Scientist: What is the target, and where does the binder sit?

Colleague: It is a lipoyl-binding domain-containing protein from Alphaproteobacteria. An antibody Fv is modelled against its N-terminus and nearby strands and loops. All structures here are computed, and each change in binding comes from a model's rating of the interface, not from measurement.

Scientist: The target sequence is MTPIVVPEGLWEDGEDAVLSSWLYGEGDAVAEGSVVAEVMVGKTSYEMTAPAAGSLRIAVSEEAEVAGGTVIGHIA

The starting Fv is VH: EVQLVESGGGLVQPGGSLRLSCAASGFTLSDYDMDWVRQAPGKGLEWVADVVRGGGLEIYNQRFKGRFTLSVDRSKNTLYLQMNSLRAEDTAVYYCARSDYSEPGLIYWGQGTLVTVSS VL: DIQMTQSPSSLSASVGDRVTITCKASQDILDFLAWYQQKPGKAPKLLIYSATSLETGVPSRFSGSGSGTDFTLTISSLQPEDFATYYCQQLLTIPFTFGQGTKVEIK

Modelled complex:
């Protein structure tokens, strides 16, 4: 099981960041490097990618606040 | 056969440093998530850090405030834990462990190596 | 950090007893929970992953149940080799915290 971690340093600390959408569902097969989620900070969208191939396990729901270092899901 | 062997533990003074090694055999270390877990004498388990398979991401228990650093030597199939600015509360047995593909949890464990931080 | 609280911290039991250990998470961890057994001087051994799934080679007297915040490890008929300390671990988010442990002792 491999965590999907929001990268540190993509935006300034203290800004409101929200997981805006999941592009795959629970249990879906994903490839390494696939964009699996988007995080919105103001008007900017940041793409979250799968660190490995496998089945997606979602840990953070859409509209939840996130920050650098947040684990949003896992690849199994 | 999957094996993990930790080494590099010993007695060190407060403020000192040690590098622990986890030699892996029976599998390619970078194909799996690898963890360090520690246990103070007579106490419970504490998660220390994880290197994500592929080696591109290292995640740490923030409690250690950057004093501990992971690295991998692929040619030796060995995971390292560099521990700096050691304190008495870092005294513990340090285990390296591997998860399996698709199973959350640490399935393979080494025997552990003891680190004692004392004057 | 997600706090994992085990109950009881220790218990005494006899061979053949049914033993129940609980683990409570400070927030919803879905099914991202593992159970480990540890004997003195040995590394932990994975028993249960994903809250309810029995690891290969683990005797069927061990079972896990629960989801969300409340989890249970059950030993249906305690055997001499089951006297050990048991730990839960949440695997939802970093730091991947363990419970404080439950020591199962011979009565």
């Amino acid at each position: 099981m491999t965590p999907i971690v929001v990268p540190e340093g993509l935006w300034e600390d203290g800004e409101d960041a929200v997981l805006s959408s999941w592009l795959y569902g629970e249990g879906d097969a994903v490839a390494e490097g696939s964009v699996v989620a988007e995080v919105m900070v103001g008007k900017t969208s940041y793409e979250m990618t799968a660190p490995a191939a496998g089945s997606l396990r979602i840990a953070v729901s859409e509209e939840a606040e996130v920050a650098g270092g947040t684990v949003i899901g896992h690849i199994a | 056969e999957v094996q993990l062997v930790e080494s590099g533990g010993g007695l060190v003074q407060p403020g000192g440093s040690l590098r622990l090694s986890c030699a892996a055999s029976g599998f390619t270390l970078s194909d799996y998530d690898m963890d360090w877990v520690r246990q103070a004498p007579g106490k419970g388990l504490e998660w220390v850090a994880d290197v994500v398979r592929g080696g591109g991401l290292e995640i740490y228990n923030q409690r250690f405030k950057g004093r501990f650093t992971l690295s991998v030597d692929r040619s030796k199939n060995t995971l390292y834990l560099q521990m700096n600015s050691l304190r008495a509360e870092d005294t513990a047995v340090y285990y390296c462990a591997r998860s399996d593909y698709s199973e959350p949890g640490l399935i393979y464990w080494g025997q552990g190596t003891l680190v004692t931080v004392s004057s | 950090d997600i706090q994992m609280t085990q109950s009881p911290s220790s218990l005494s039991a006899s061979v053949g007893d049914r033993v129940t250990i609980t683990c409570k998470a400070s927030q919803d961890i879905l099914d991202f929970l593992a159970w480990y057994q540890q004997k003195p001087g040995k590394a932990p051994k994975l028993l249960i992953y994903s809250a309810t799934s029995l690891e290969t080679g683990v005797p069927s007297r061990f079972s896990g149940s629960g989801s969300g915040t409340d989890f249970t490890l059950t030993i249906s008929s305690l055997q001499p080799e089951d006297f050990a300390t048991y730990y839960c671990q949440q695997l939802l988010t970093i730091p991947f915290t363990f419970g404080q442990g439950t020591k199962v002792e011979i009565k």

Numbering runs sequentially along each chain, with H: marking heavy-chain residues, L: light-chain residues, and no prefix the target's. What do H:D33E, H:L57V and L:F96G do together?

Colleague: Predicted affinity decreases. In the starting design, H:D33 in CDR-H1 hydrogen-bonds to T2, H:L57 in CDR-H2 rests against V5, and L:F96 in CDR-L3 grazes P3. The variant cannot be placed reliably, but a longer acid could misalign the hydrogen bond, and the smaller residues could leave gaps.

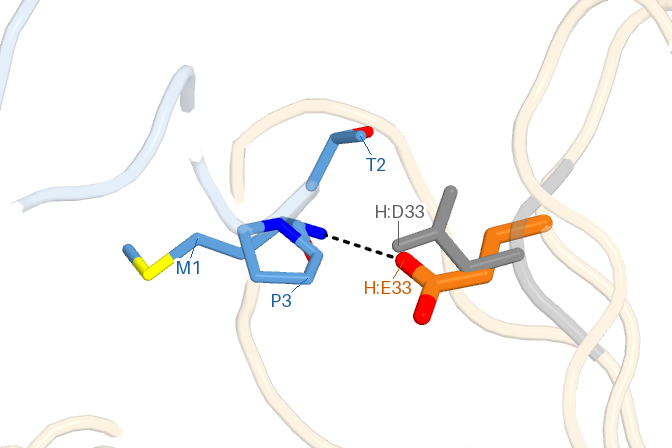
H:D33E near M1, T2 and P3, with the old side chain gray, the new one orange and target residues blue. Dashes in these pictures mark polar contacts in a single prediction; some don't hold up in repeat predictions, and the text doesn't count them.

Scientist: What about H:V52L, L:L91T and L:F96L?

Colleague: Predicted affinity is far lower. H:V52 lies against P3, and the backbone of L:L91 hydrogen-bonds to H74. The new pose is uncertain; reshaping three hydrophobic side chains may spoil the fit.

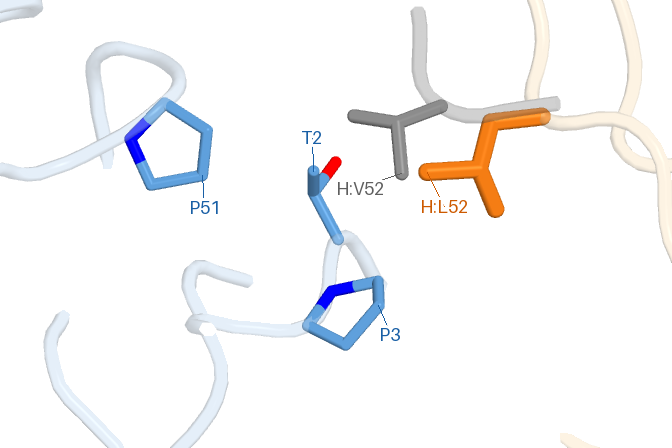
H:V52L with T2, P3 and P51.

Scientist: And H:I59V alone, in CDR-H2?

Colleague: It is expected to hurt. The isoleucine only brushes P3 and V5, and valine gives no dependable pose. Such light contacts hardly explain the cost of one methyl group.

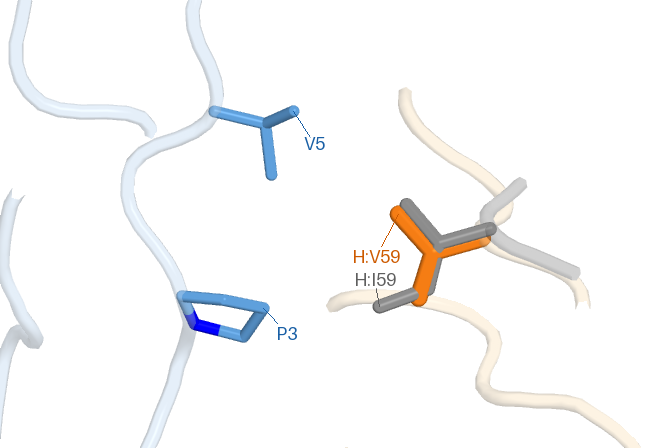
H:I59V beside P3 and V5.

Scientist: How do H:D33Y, L:L30M and L:S50D fare?

Colleague: They are predicted to be strongly deleterious. L:L30 skims I58 and A59, and L:S50 skims R57. Tyrosine may crowd T2, where the small aspartate fits, but the pose is unresolved and no substitution is isolated.

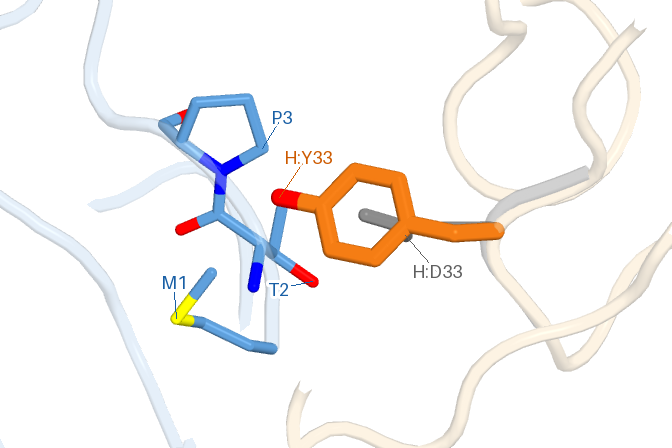
H:D33Y overlaid on the earlier pose, with M1, T2 and P3.

Scientist: What does H:S102A do in CDR-H3?

Colleague: It is predicted to be neutral. Serine lightly touches M1 and A76, alanine only A76, so the hydroxyl seems dispensable. The starting design remains the incumbent, the best so far.

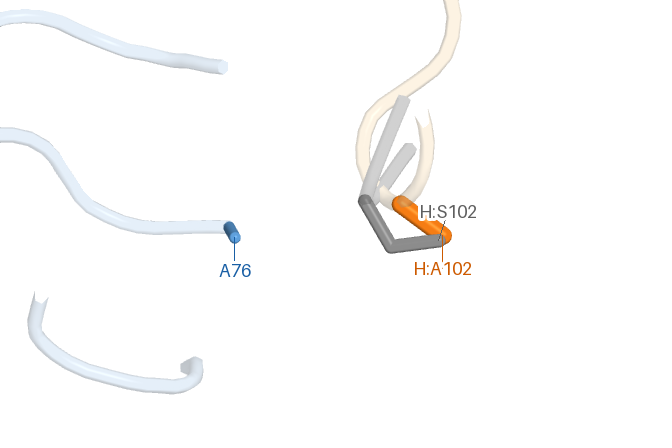
H:S102A next to A76.

Scientist: And H:D33T with H:S102F?

Colleague: Predicted affinity is lower. Threonine lacks aspartate's charge and reach toward T2, while phenylalanine adds bulk near M1 and A76. With no trustworthy pose, either could be responsible.

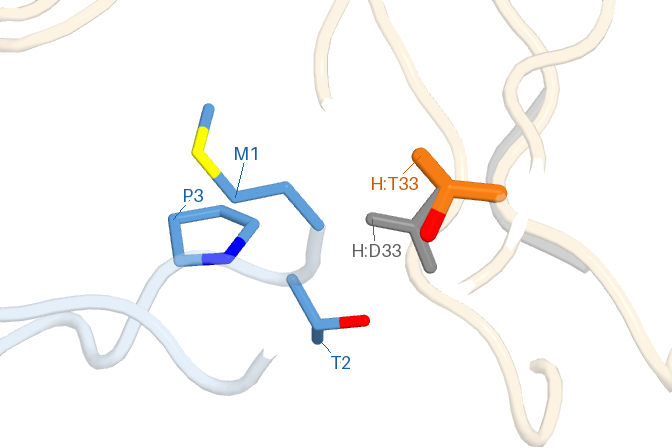
H:D33T laid onto the earlier pose, near M1, T2 and P3.

Scientist: What happens with L:F96H alone?

Colleague: Predicted affinity decreases sharply, and the model cannot settle on a pose. Slight contact with P3 does not explain that. Perhaps the large nonpolar ring supports the paired loops in a way histidine cannot, which would also fit the glycine and leucine variants.

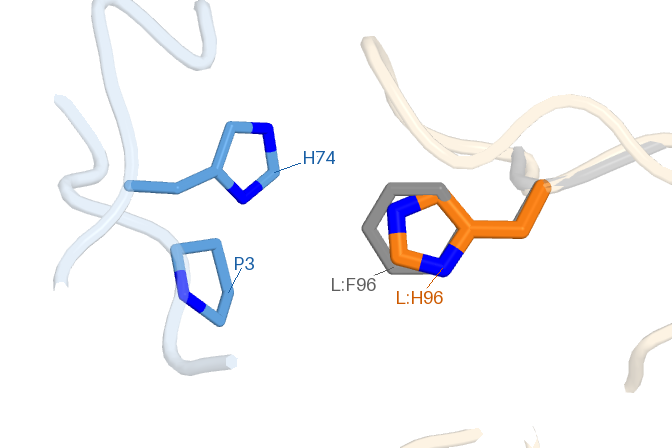
L:F96H superposed on the earlier pose, with P3 and H74.

Scientist: What about H:E103F and H:P104E in CDR-H3?

Colleague: They are expected to hurt badly. H:E103 grazes M1, and H:P104 packs against it. The new arrangement is unclear, but replacing proline could loosen the loop and put charge against a nonpolar side chain.

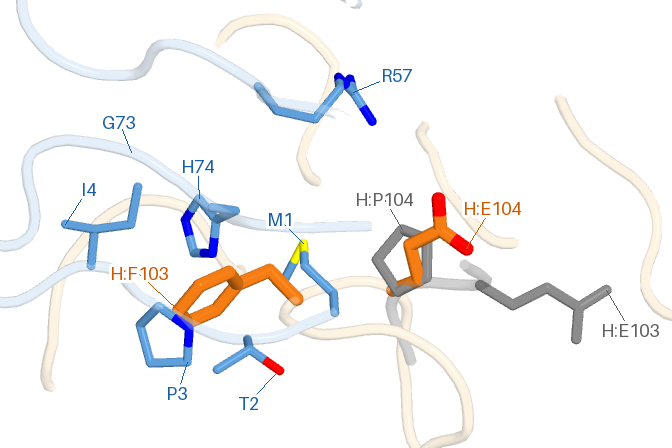
H:E103F and H:P104E overlaid on the earlier pose, with M1 to I4, R57, G73 and H74.

Scientist: And L:T93Y in CDR-L3?

Colleague: This is predicted to be deleterious. Threonine just reaches V71; tyrosine yields no reliable placement. A broad, rigid ring may fit poorly here.

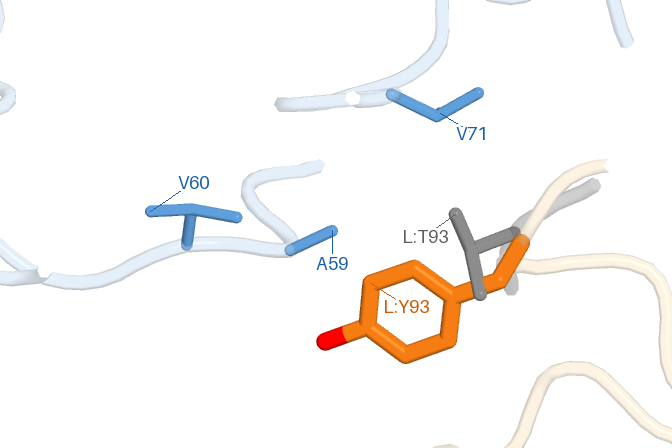
L:T93Y near A59, V60 and V71.

Scientist: What comes of H:L57Q, L:L91F and L:L92M?

Colleague: Predicted affinity increases greatly, and this becomes the incumbent. Both CDR-L3 positions give up backbone hydrogen bonds to H74. L:M92 instead bonds backbone to backbone with V71, which L:F91 brushes. L:L30 and L:F32 take over A59 from L:L92, while H:Q57 leaves V5 and grazes P51.

H:Y101 also gains a backbone hydrogen bond with M1. Lost are the L:D31 salt bridge to R57 and the packing of H:V52 on P3 and L:F32 on M1. The new backbone pairing plausibly outweighs these, though no single substitution can take credit.

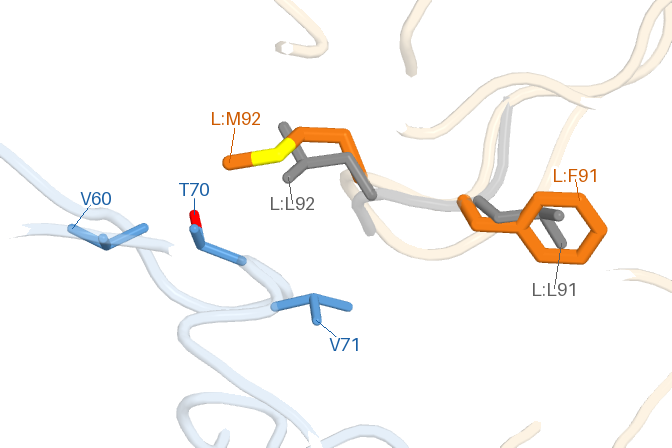
L:L92M and L:L91F with V60, T70 and V71, the old binder laid onto the new pose.

Scientist: From there, what do H:D33T, H:Y101S and L:F32K do?

Colleague: Predicted affinity is much lower, with no convincing pose. L:F32 in CDR-L1 covers A59, V71 and H74, a largely nonpolar patch that probably suits lysine poorly. The heavy-chain substitutions could also disturb the hydrogen bonds to T2 and M1.

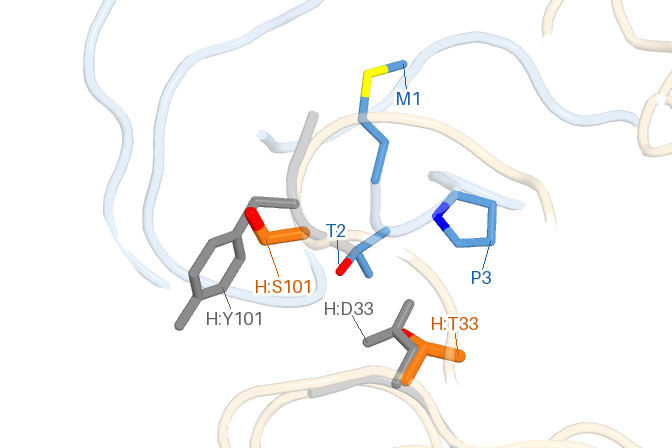
H:D33T and H:Y101S overlaid on the earlier pose, beside M1, T2 and P3.

Scientist: And H:Y101L alone?

Colleague: It is expected to help, and is carried forward. Leucine keeps the same backbone hydrogen bond with M1, so that bond needs no aromatic ring. The contacts do not explain the gain.

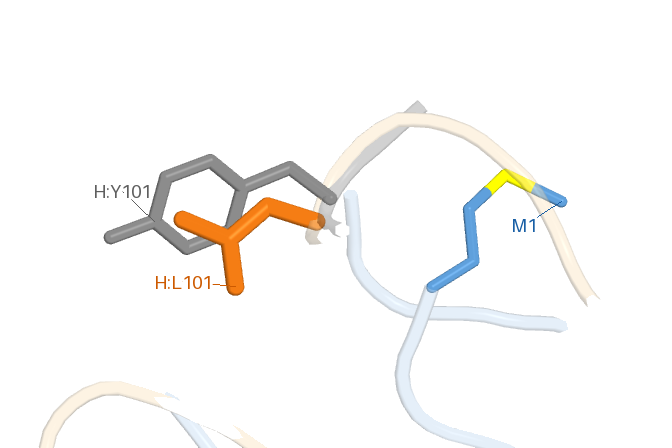
H:Y101L beside M1.

Scientist: What about H:S102L with L:M92L?

Colleague: Predicted affinity decreases steeply. The pose shifts: L:L92 trades the V71 bond for its original contacts with A59 and H74, the R57 salt bridge returns, and L:L30 and L:F32 leave A59. H:L102 merely brushes M1 and A76. This return toward the starting arrangement suggests methionine favors the newer one, although H:S102L may contribute.

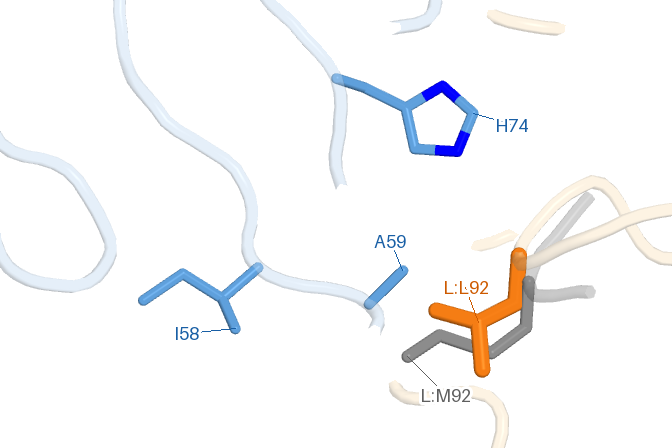
L:M92L with I58, A59 and H74, the old binder laid onto the new pose.

Scientist: How does H:R53T in CDR-H2 fare?

Colleague: It is predicted to be highly deleterious. Arginine hydrogen-bonds to T2 and the A53 backbone while lying against A52. Threonine reaches only T2. The binder shifts, gaining contacts with V5 and M1 but losing the L:M92 bond to V71 and L:L30's packing on A59. Arginine's long reach appears to anchor the whole pose.

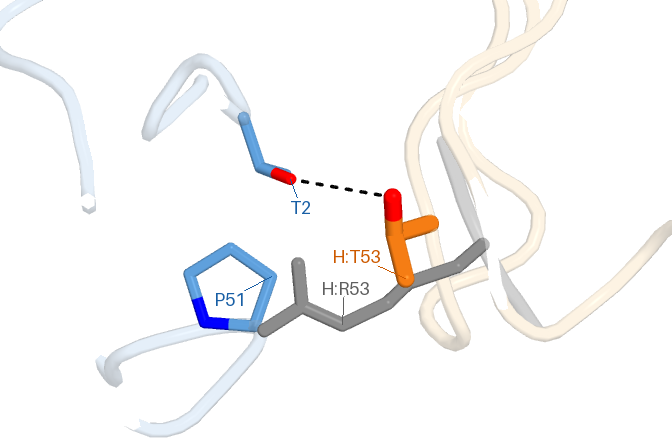
H:R53T with T2 and P51, the old binder laid onto the new pose.

Scientist: And L:F91Y with L:T93K?

Colleague: Predicted affinity is higher, making this the incumbent. L:Y91 brushes H74 as well as V71, and L:K93 packs on G69 and T70, where threonine covered only G69. H:P104 packs on M1 again, while H:L101 loses its hydrogen bond there. Lysine's flexible chain may follow the target loop better than tyrosine could, though the pose differs and the two substitutions are not separated.

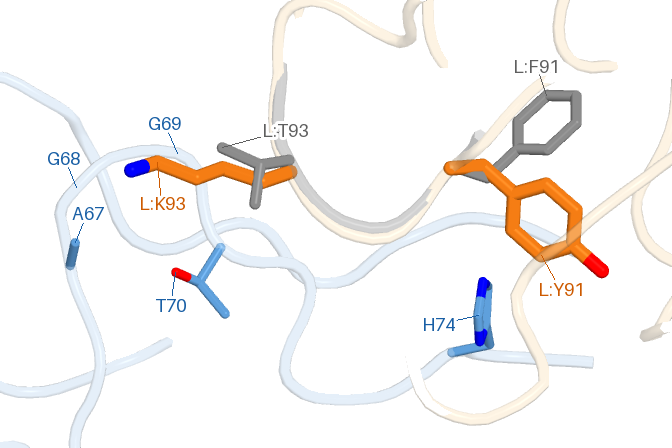
L:T93K and L:F91Y with A67, G68, G69, T70 and H74.

Scientist: Which design is best overall?

Colleague: That one, carrying H:L57Q, H:Y101L, L:L91Y, L:L92M and L:T93K. Its interface is confidently modelled, and its predicted affinity is far higher than at the start.

Its sequence is VH: EVQLVESGGGLVQPGGSLRLSCAASGFTLSDYDMDWVRQAPGKGLEWVADVVRGGGQEIYNQRFKGRFTLSVDRSKNTLYLQMNSLRAEDTAVYYCARSDLSEPGLIYWGQGTLVTVSS VL: DIQMTQSPSSLSASVGDRVTITCKASQDILDFLAWYQQKPGKAPKLLIYSATSLETGVPSRFSGSGSGTDFTLTISSLQPEDFATYYCQQYMKIPFTFGQGTKVEIK

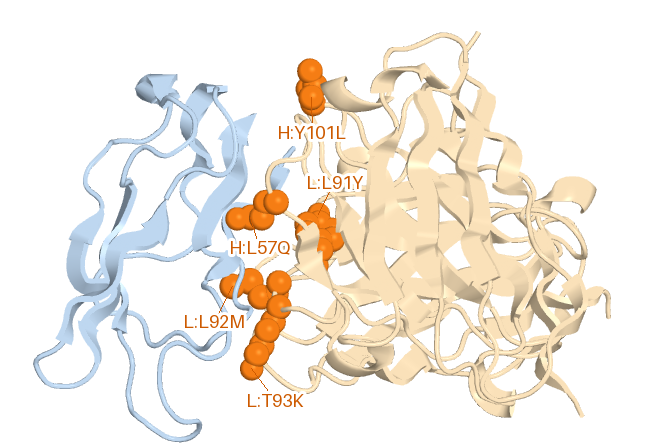
The final complex, with the target pale blue, the binder pale orange and side chains that differ from the start as orange spheres.

Scientist: So what does this target want from a binder?

Colleague: The predictions favor holding two regions. At the N-terminus, a short acid at H:D33 and a long hydrogen-bond donor at H:R53 engage T2, with the arginine reaching on to A52 and A53. H:V52 packs on T2 and P51. The backbones of H:D100 and H:E103 bond with M1, H:P104 covers it, and leucine is preferred to tyrosine at H:101.

Around G69 to V71, they favor backbone pairing through L:M92 and L:I94, with flexible L:K93 alongside. Hydrophobic L:L30, L:F32 and L:F96 cover A59, V71 and H74 between them. The R57 salt bridge appears expendable.

They disfavor threonine at H:53, valine at H:59, histidine at L:96 and, in the starting pose, tyrosine at L:93. Replacing H:D33, adding bulk at H:102 or putting charge at L:32 also looks risky, though that evidence comes only from combined substitutions.